# Sequence changes in a nanobody against ribosomal protein uS15: supplementary note

Target, small ribosomal subunit protein uS15 from Verrucomicrobiota: MTQGIDKQQIIEDFKINPKDTGSSEVQIALVTARIKHLTGHLKLHPKDFHSRKGLIALTNLRRKHLNYLKKKDLEKYNDMLQRLSLRR

Starting nanobody: QVQLVETGGGLVQPGGSLKLSCAASGSTSDITLMGWYRQAPGKQRELVATMFPGGATRSEDSVKGRFTISRDNAKNTVYLQMNSLKPEDTAVYYCNARDLAYLGGSYWGQGTQVTVSS

Predicted complex (target, then binder):
Amino acid sequence: MTQGIDKQQIIEDFKINPKDTGSSEVQIALVTARIKHLTGHLKLHPKDFHSRKGLIALTNLRRKHLNYLKKKDLEKYNDMLQRLSLRR
Amino acid sequence: QVQLVETGGGLVQPGGSLKLSCAASGSTSDITLMGWYRQAPGKQRELVATMFPGGATRSEDSVKGRFTISRDNAKNTVYLQMNSLKPEDTAVYYCNARDLAYLGGSYWGQGTQVTVSS
Repeated sequence: MTQGIDKQQIIEDFKINPKDTGSSEVQIALVTARIKHLTGHLKLHPKDFHSRKGLIALTNLRRKHLNYLKKKDLEKYNDMLQRLSLRR
Repeated sequence: QVQLVETGGGLVQPGGSLKLSCAASGSTSDITLMGWYRQAPGKQRELVATMFPGGATRSEDSVKGRFTISRDNAKNTVYLQMNSLKPEDTAVYYCNARDLAYLGGSYWGQGTQVTVSS
């Protein structure tokens, strides 16, 4: 069993207000955690093509959320790139 | 597997400054967030400042403008520069480290006492 992602801790680290459970910031952070987890899995199981397709889908989902945030609030977009060490 | 050691606490007069250090050792390659918390007597532990993996920082409202978190990646060390200290800043200050992917629990230091008193 692979290690689980602590969704509640991620929400607490990235929430934009006390009640935030689903903002773009939280969703980008959650997807990024899933990407890191699945990337680590694929290093150990490089022939798991189903999981590789899943990784591509998650990367596209994150890009969609980031693009939305960029259009809505450029300063928050740049902050999220800095917080998550993401490019562009 | 990760050990955190805080240093730099002590007794200081109101209006004074201190700089805390938190050195991380052990298997640190997966650590992505580091932060400072504090706990005053009779109160709950509270977040003070956060260093995110990309270098972004966040200071909480109660210390914004007075406390600054910084990092030396070569030494695996984060710092908390505390200026304009007030008696209400008196607390045990704890360093915390965790991974964004969250492959386990978080890591805590043993704490360093900061006392602001005339």

The target is a small, largely helical protein that binds ribosomal RNA in the small subunit. Both chains are numbered sequentially as shown, so the nanobody numbers do not follow an antibody scheme.

The site considered here is formed mainly by target helices. It combines a greasy surface (Ile10, Phe14, Ala29, Leu30, Ala33, Leu84) with an acidic residue, Asp13, and several basic ones, including Arg34, Lys36 and Arg83. The binder faces it with three variable loops, called here the first, second and third loops. The structures and the outcomes are all computed, not measured: the effect of each sequence change is inferred from how a model predicts the complex. For the starting nanobody, the model settles on no reliable placement, so its contacts cannot be described.

Each round introduces one or more substitutions into the running best, which at first is the starting nanobody.

## 1. Round 1: positions 28, 53, 56 and 100

This round places isoleucine in place of Thr28 in the first loop, asparagine in place of Pro53 and serine in place of Ala56 in the second, and isoleucine in place of Leu100 in the third. Predicted binding is unchanged, and the starting nanobody remains the running best. Neither design has a dependable predicted placement, so no contact can be compared. Leucine and isoleucine are similar in size and equally greasy, which may be why that exchange, at least, makes little difference.

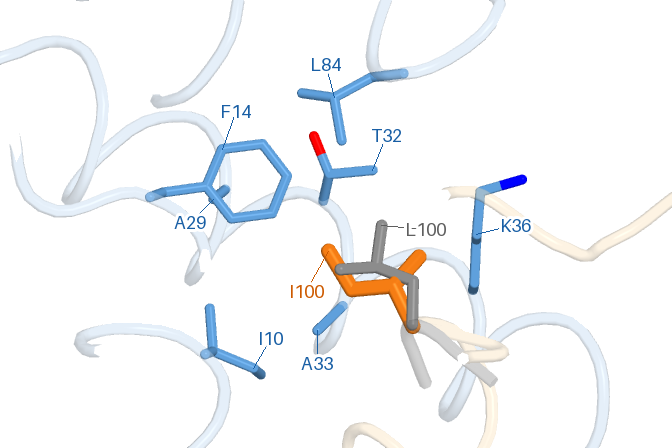
Close-up of isoleucine in place of Leu100, near target residues Ile10, Phe14, Ala33 and Lys36; the old side chain is gray, the new one orange and the target's residues blue. Throughout, dashed lines are the polar contacts of just the one model drawn; the text counts only contacts that most of the models share.

## 2. Round 2: positions 102 and 103

Two neighbours in the third loop change: histidine in place of Tyr102 and isoleucine in place of Leu103. The pair is predicted to be neutral, and the running best stays as it was. Again the model offers no reliable placement before or after, so the contacts cannot say whether each substitution is harmless or whether two effects cancel.

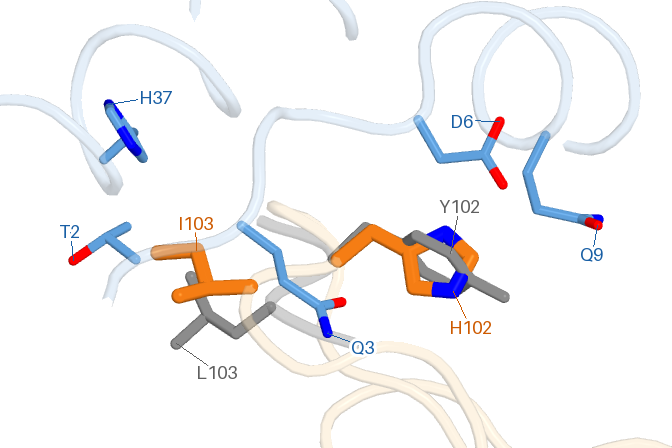
Close-up of histidine in place of Tyr102 and isoleucine in place of Leu103, with target residues Asp6, Gln9 and His37.

## 3. Round 3: positions 32, 53, 100 and 103

The substitutions are tyrosine in place of Thr32 in the first loop, asparagine in place of Pro53 in the second, and methionine in place of Leu100 and tyrosine in place of Leu103 in the third. Together they are predicted to improve binding, and the design becomes the running best. It also has a placement that can be read. Tyr32 hydrogen-bonds to the target's Asp13 and lies against Asp13 and Phe14. Met100 sits among Phe14, Ala29, Thr32, Ala33, Lys36 and Leu84, while Asn53 only grazes Arg83 and its neighbours and Tyr103 has no lasting contact. The likeliest contributors are therefore Tyr32 and Met100, a polar-tipped ring and a greasy chain on a mixed surface, but the four changes are not separated.

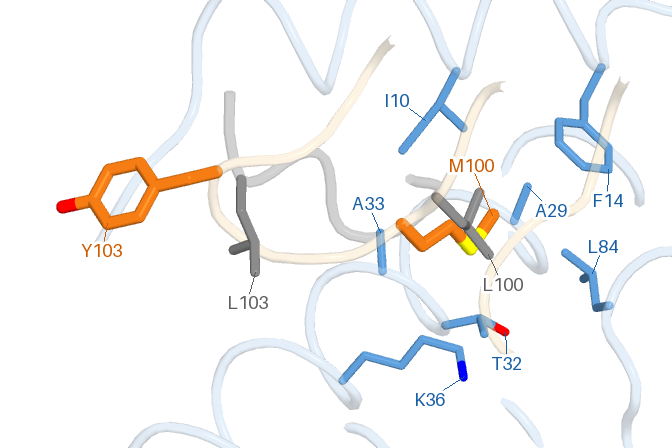
Close-up of methionine in place of Leu100 and tyrosine in place of Leu103, around target residues Phe14, Ala33, Lys36 and Leu84.

## 4. Round 4: positions 32 and 102

Here methionine comes in place of Tyr32 and tryptophan in place of Tyr102. Predicted binding is greatly reduced, so the running best is kept. In that design, Tyr32 bonds to Asp13 and rests on Phe14, and Tyr102 lies against the target's His37. The variant has no trustworthy placement, so its new contacts are unknown. One plausible factor is that methionine's side chain cannot supply the hydrogen bond to Asp13.

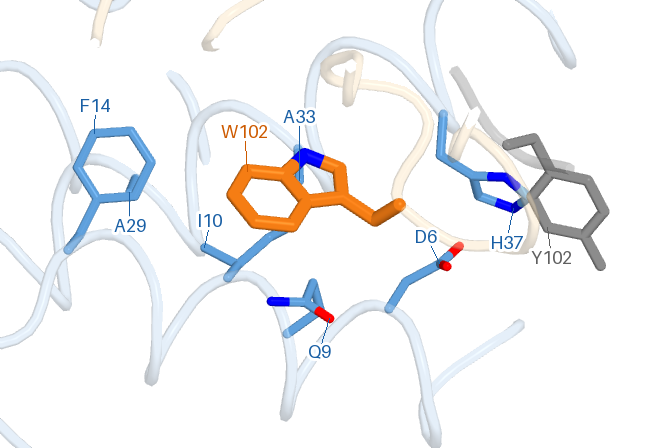
Close-up of tryptophan in place of Tyr102, laid onto the earlier design's pose near target residues Asp6, Phe14 and His37.

## 5. Round 5: positions 32 and 101

Glutamate in place of Tyr32 is combined with proline in place of Ala101 in the third loop. The variant is expected to be a much weaker binder and is not carried forward. Ala101 has no steady contact in the running best, whereas Tyr32 touches Asp13 and Phe14. A negative glutamate would probably be repelled by the equally negative Asp13, though the proline may also contribute, and the variant's own placement is unclear.

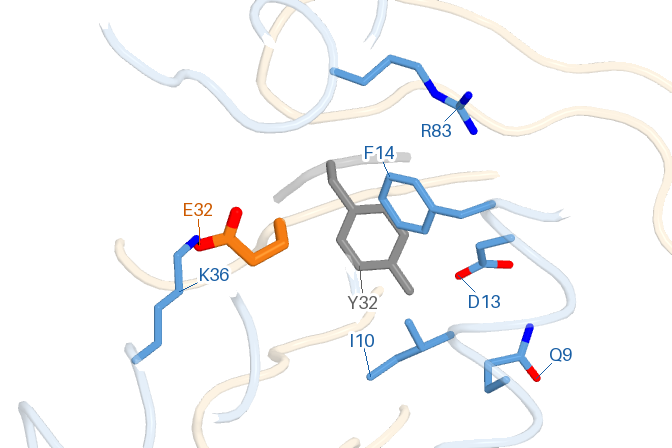
Close-up of glutamate in place of Tyr32, with target residues Asp13, Phe14 and Lys36.

## 6. Round 6: positions 32 and 98

The first loop takes isoleucine in place of Tyr32, and the third takes alanine in place of Arg98. This pair is predicted to be strongly deleterious; the running best stands. Arg98 forms a salt bridge with Asp13 and a hydrogen bond to Gln9, next to the contacts of Tyr32. Neither replacement has a polar or charged side chain, so the likely cost is the loss of both polar links to Asp13. How the cost divides between the two positions is not shown.

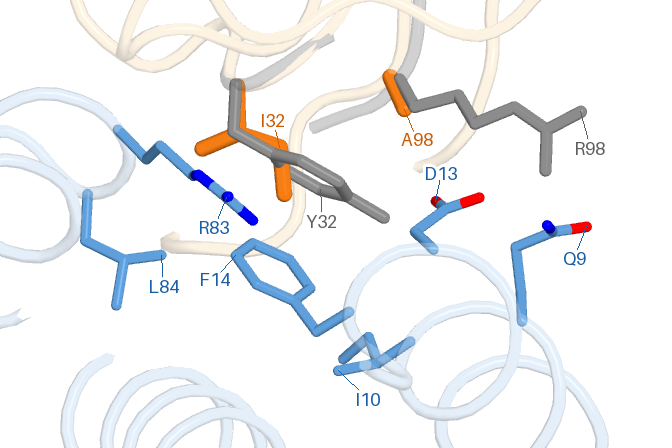
Close-up of isoleucine in place of Tyr32 and alanine in place of Arg98, laid onto the earlier design's pose near target residues Gln9, Asp13 and Phe14.

## 7. Round 7: positions 32 and 98

The same two positions now receive histidine in place of Tyr32 and valine in place of Arg98. Predicted binding again falls sharply, and the running best does not change. Histidine is aromatic and polar, yet it does not rescue the design in this company. Valine, being uncharged, cannot replace the salt bridge from Arg98 to Asp13, which may account for part of the loss.

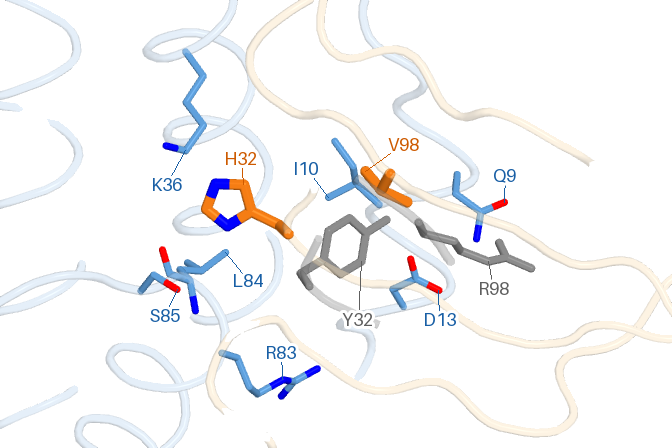
Close-up of histidine in place of Tyr32 and valine in place of Arg98, with target residues Gln9, Asp13 and Arg83.

## 8. Round 8: positions 32, 58, 102 and 105

Four substitutions enter at once: asparagine in place of Tyr32, serine in place of Arg58 at the end of the second loop, and glutamate in place of Tyr102 and arginine in place of Gly105 in the third. The result is expected to be a far weaker binder, and it is set aside. Before the change, the side chain of Arg58 hydrogen-bonds to the backbone of the target's Glu12 and Asp13, Tyr32 holds Asp13 and Phe14, and Tyr102 meets His37. Gly105 touches nothing steadily. Asparagine has no ring to lay on Phe14, a possible part of the loss, but four changes cannot be untangled.

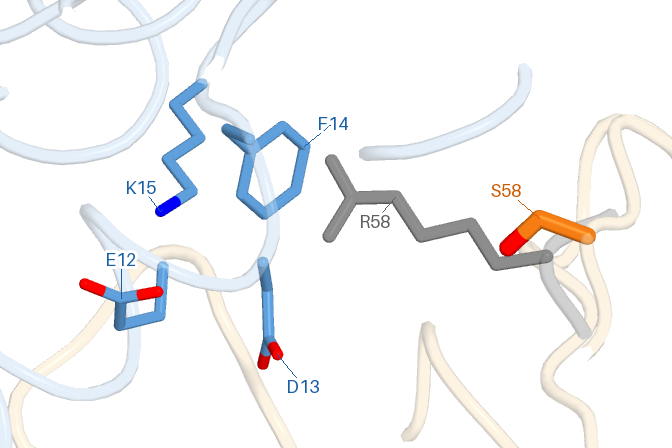
Close-up of serine in place of Arg58, laid onto the earlier design's pose beside target residues Glu12, Asp13 and Phe14.

## 9. Round 9: positions 32 and 54

Glutamine in place of Tyr32 is paired with tyrosine in place of Gly54 in the second loop. The pair is predicted to impair binding severely, leaving the running best in place. Gly54 only brushes Gln82 and Arg83, so the old contacts at stake are chiefly those of Tyr32. Glutamine is polar but lacks an aromatic ring, which may weaken the contact with Phe14; the bulk added at position 54 could matter too.

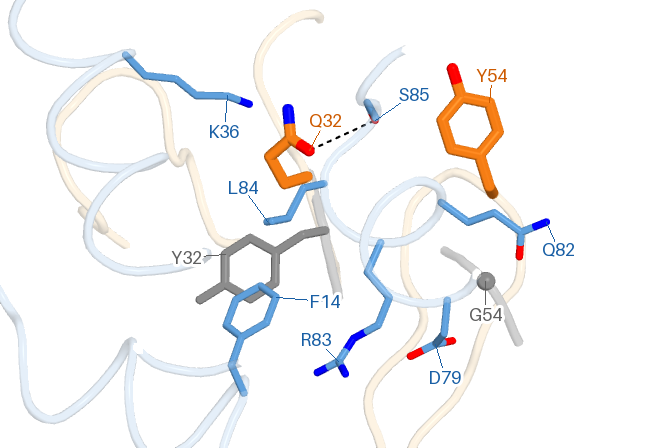
Close-up of glutamine in place of Tyr32 and tyrosine in place of Gly54, near target residues Phe14, Gln82 and Arg83.

## 10. Round 10: positions 52 and 54

Both changes lie in the second loop: tryptophan in place of Phe52 and alanine in place of Gly54. Predicted binding is reduced, and neither change is kept. Trp52 meets the same residues as Phe52 did, namely Asp13, Phe14 and Arg83, and Ala54 gains a contact with Gln82. Arg58, however, loses its hydrogen bonds to the backbone of Glu12 and Asp13. The added bulk may shift the loop slightly and cost those bonds.

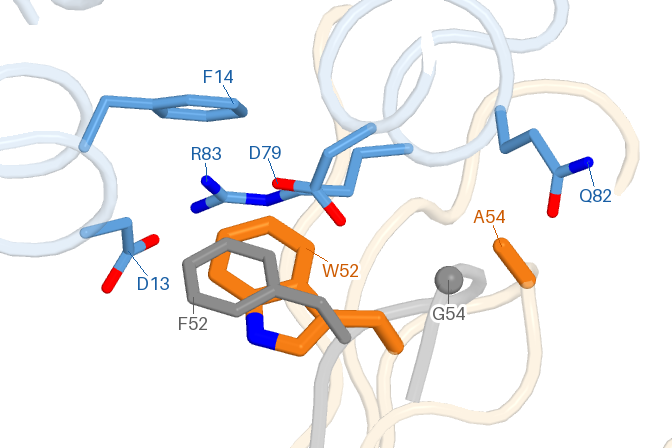
Close-up of tryptophan in place of Phe52 and alanine in place of Gly54, with target residues Asp13, Phe14, Gln82 and Arg83.

## 11. Round 11: positions 32 and 102

Phenylalanine comes in place of Tyr32, along with tryptophan in place of Tyr102. The variant is predicted to be deleterious, and the running best holds. Phenylalanine keeps the ring but has no hydroxyl, so its side chain cannot make the hydrogen bond to Asp13. Round 4 has the same tryptophan with methionine at position 32 and loses more, which suggests that a ring is worth something there.

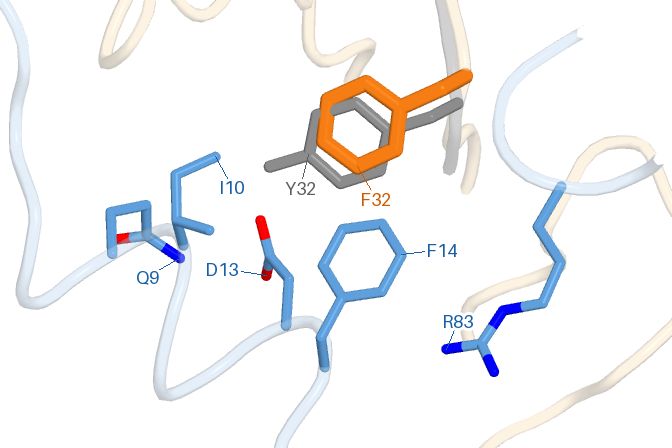
Close-up of phenylalanine in place of Tyr32, near target residues Ile10, Asp13 and Phe14.

## 12. Round 12: positions 53 and 56

In the second loop, serine comes in place of Asn53 and tyrosine in place of Ala56. The design is expected to be a weaker binder than the running best, which is retained. Yet its contacts look richer: Ser53 hydrogen-bonds to the backbone of Arg83, Tyr56 lies on Arg83, and Met100 reaches Ile10. The contacts do not explain the loss.

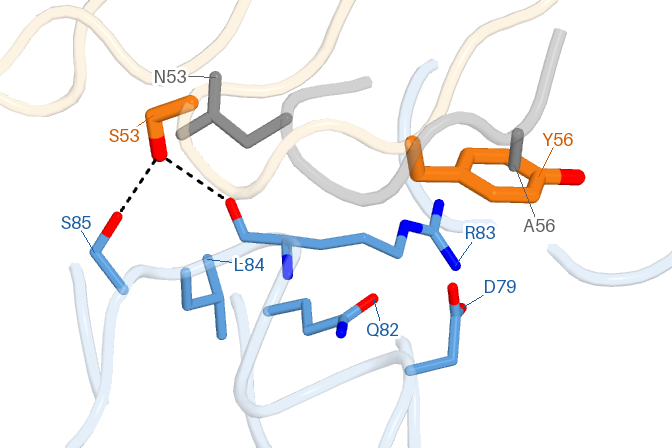
Close-up of serine in place of Asn53 and tyrosine in place of Ala56, around target residues Gln82, Arg83 and Ser85.

## 13. Round 13: positions 33 and 102

Lysine in place of Leu33 in the first loop joins serine in place of Tyr102 in the third. Predicted binding is greatly improved, and this design is the new running best. Leu33 merely rests on Asp13; Lys33 stays against it and adds a salt bridge, a natural match of opposite charges. Ser102 gives up the contact with His37, and Arg58 lets go of Glu12 and Asp13. Meanwhile Tyr32 and Met100 both reach Ile10, and Asp30 settles on Lys36. The new charge pair is the clearest gain, although the serine's share is not isolated.

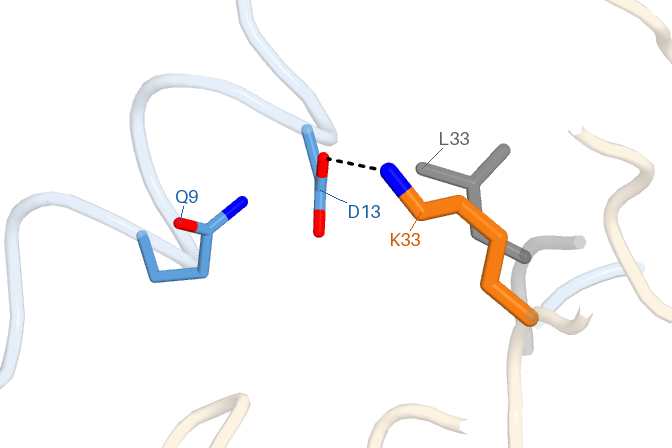
Close-up of lysine in place of Leu33, with target residues Gln9 and Asp13.

## 14. Round 14: positions 56 and 105

Lysine replaces Ala56 in the second loop, and alanine replaces Gly105 in the third. The pair is predicted to be beneficial and is carried forward as the running best. Lys56 now lies along Arg83, where Ala56 had no steady contact, while position 105 touches nothing lasting before or after. Two positive charges sit close together here, which should be unfavourable, so the contacts do not fully explain the gain.

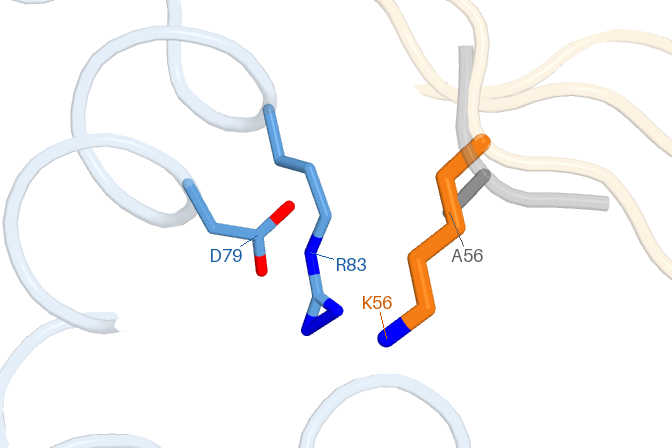
Close-up of lysine in place of Ala56, beside target residues Asp79 and Arg83.

## 15. Round 15: positions 53 and 104

The substitutions are aspartate in place of Asn53 and serine in place of Gly104 in the third loop. Predicted binding is strongly reduced, and the running best is unaltered. Asp53 keeps the hydrogen bond to Ser85 but no longer lies on Arg83. The backbone of Gly54 gains hydrogen bonds to Gln82, Arg83 and Ser85, while Tyr32 loses Ile10 and Phe52 loses Asp13. A negative charge near Arg83 might be expected to help, so the size of the drop remains unexplained.

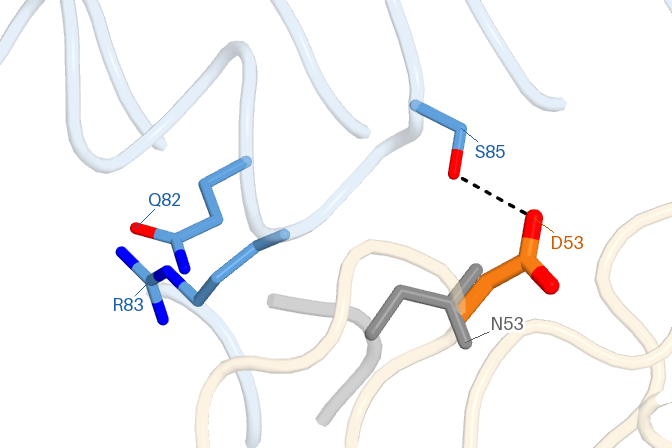
Close-up of aspartate in place of Asn53, with target residues Gln82, Arg83 and Ser85.

## 16. Round 16: positions 33, 53, 100 and 103

This round combines arginine in place of Lys33, isoleucine in place of Asn53, isoleucine in place of Met100 and leucine in place of Tyr103. Together they are predicted to impair binding severely, and none is adopted. Arg33 preserves the salt bridge with Asp13, but Ile53 loses the hydrogen bond to Ser85 and Ile100 loses Phe14. Tyr103, which by now touches Ile5, Ala33, Arg34 and His37, gives way to a leucine that reaches only Ala33. The smaller, non-aromatic leucine probably covers less of the target, but the four effects are not separated.

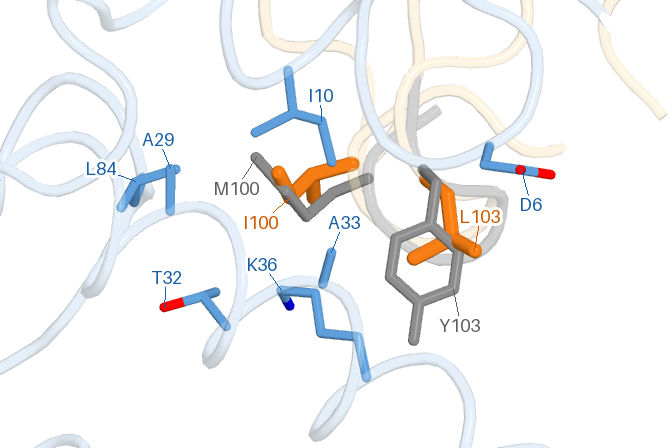
Close-up of isoleucine in place of Met100 and leucine in place of Tyr103, near target residues Ile10, Ala33, Lys36 and Leu84.

## 17. Round 17: positions 29 and 101

Leucine in place of Ser29 in the first loop accompanies glutamate in place of Ala101 in the third. The variant is expected to be a far weaker binder, so the running best is unchanged. Ser29 only skims Lys36, but Ala101 lies against Lys36 and its backbone hydrogen-bonds to His37. Glutamate could in principle attract Lys36, so charge offers no ready explanation, and the variant has no reliable placement to consult.

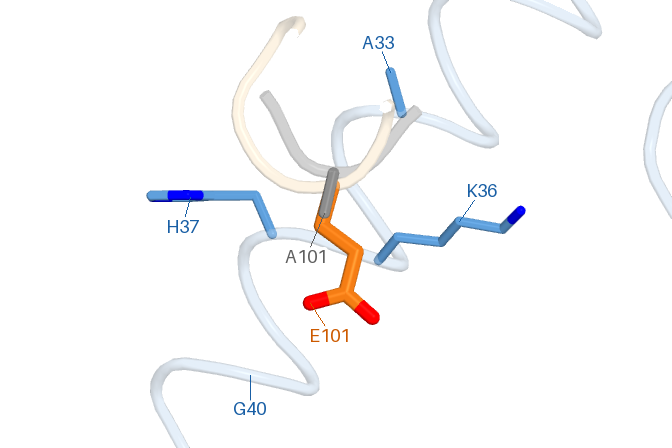
Close-up of glutamate in place of Ala101, with target residues Ala33, Lys36 and His37.

## Overall best design

The design from round 14 is the overall best, and it is predicted to bind far better than the starting nanobody: QVQLVETGGGLVQPGGSLKLSCAASGSTSDIYKMGWYRQAPGKQRELVATMFNGGKTRSEDSVKGRFTISRDNAKNTVYLQMNSLKPEDTAVYYCNARDMASYGASYWGQGTQVTVSS

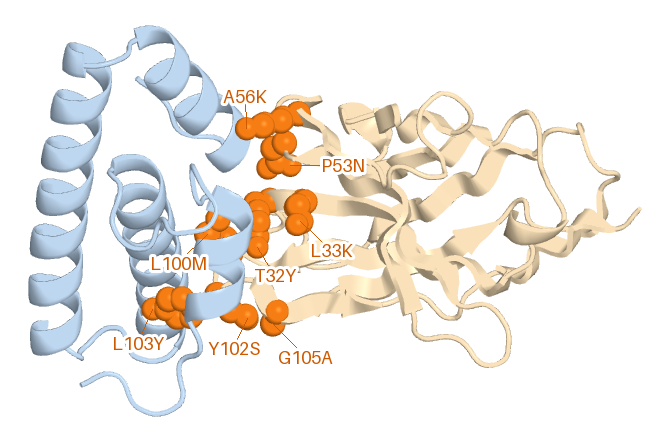
The whole predicted complex, with the target pale blue, the binder pale orange and the side chains that differ from the start shown as orange spheres.

## What this target wants from a binder

The predictions favor a binder that surrounds Asp13 with complementary groups. Tyrosine at position 32 is the best supported choice: seven replacements all accompany losses, though always with a partner change. The milder loss with phenylalanine than with methionine, beside the same tryptophan, favors a ring, and tyrosine adds a hydrogen bond to Asp13. Lysine at position 33 supplies a positive charge. Arginine at 98 hydrogen-bonds to Gln9, and both uncharged replacements coincide with large losses, but only alongside changes at position 32.

The greasy patch calls for a long, flexible side chain at position 100, where methionine spans Ile10, Phe14, Ala33 and Leu84. Isoleucine there is neutral in the unplaced starting design and part of a losing set later. Tyrosine at 103 adds broad contact with Ile5, Ala33, Arg34 and His37. A small alanine at 101 fits beside Lys36, and proline and glutamate there both appear in much weaker designs.

Near Arg83, phenylalanine at 52 and asparagine at 53 look suitable; serine, aspartate and isoleucine at 53 all occur in losing combinations. Lysine at 56 is favored despite its like charge, for reasons the contacts leave open. Contacts from positions 58 and 102 seem dispensable, since the largest gain occurs as they disappear.

The predictions advise against a negative charge at position 32, facing Asp13, and urge caution with added bulk at position 54. Because nearly every lesson rests on combined changes, single substitutions would be the most informative next test, and only experiment can show whether any of these designs binds.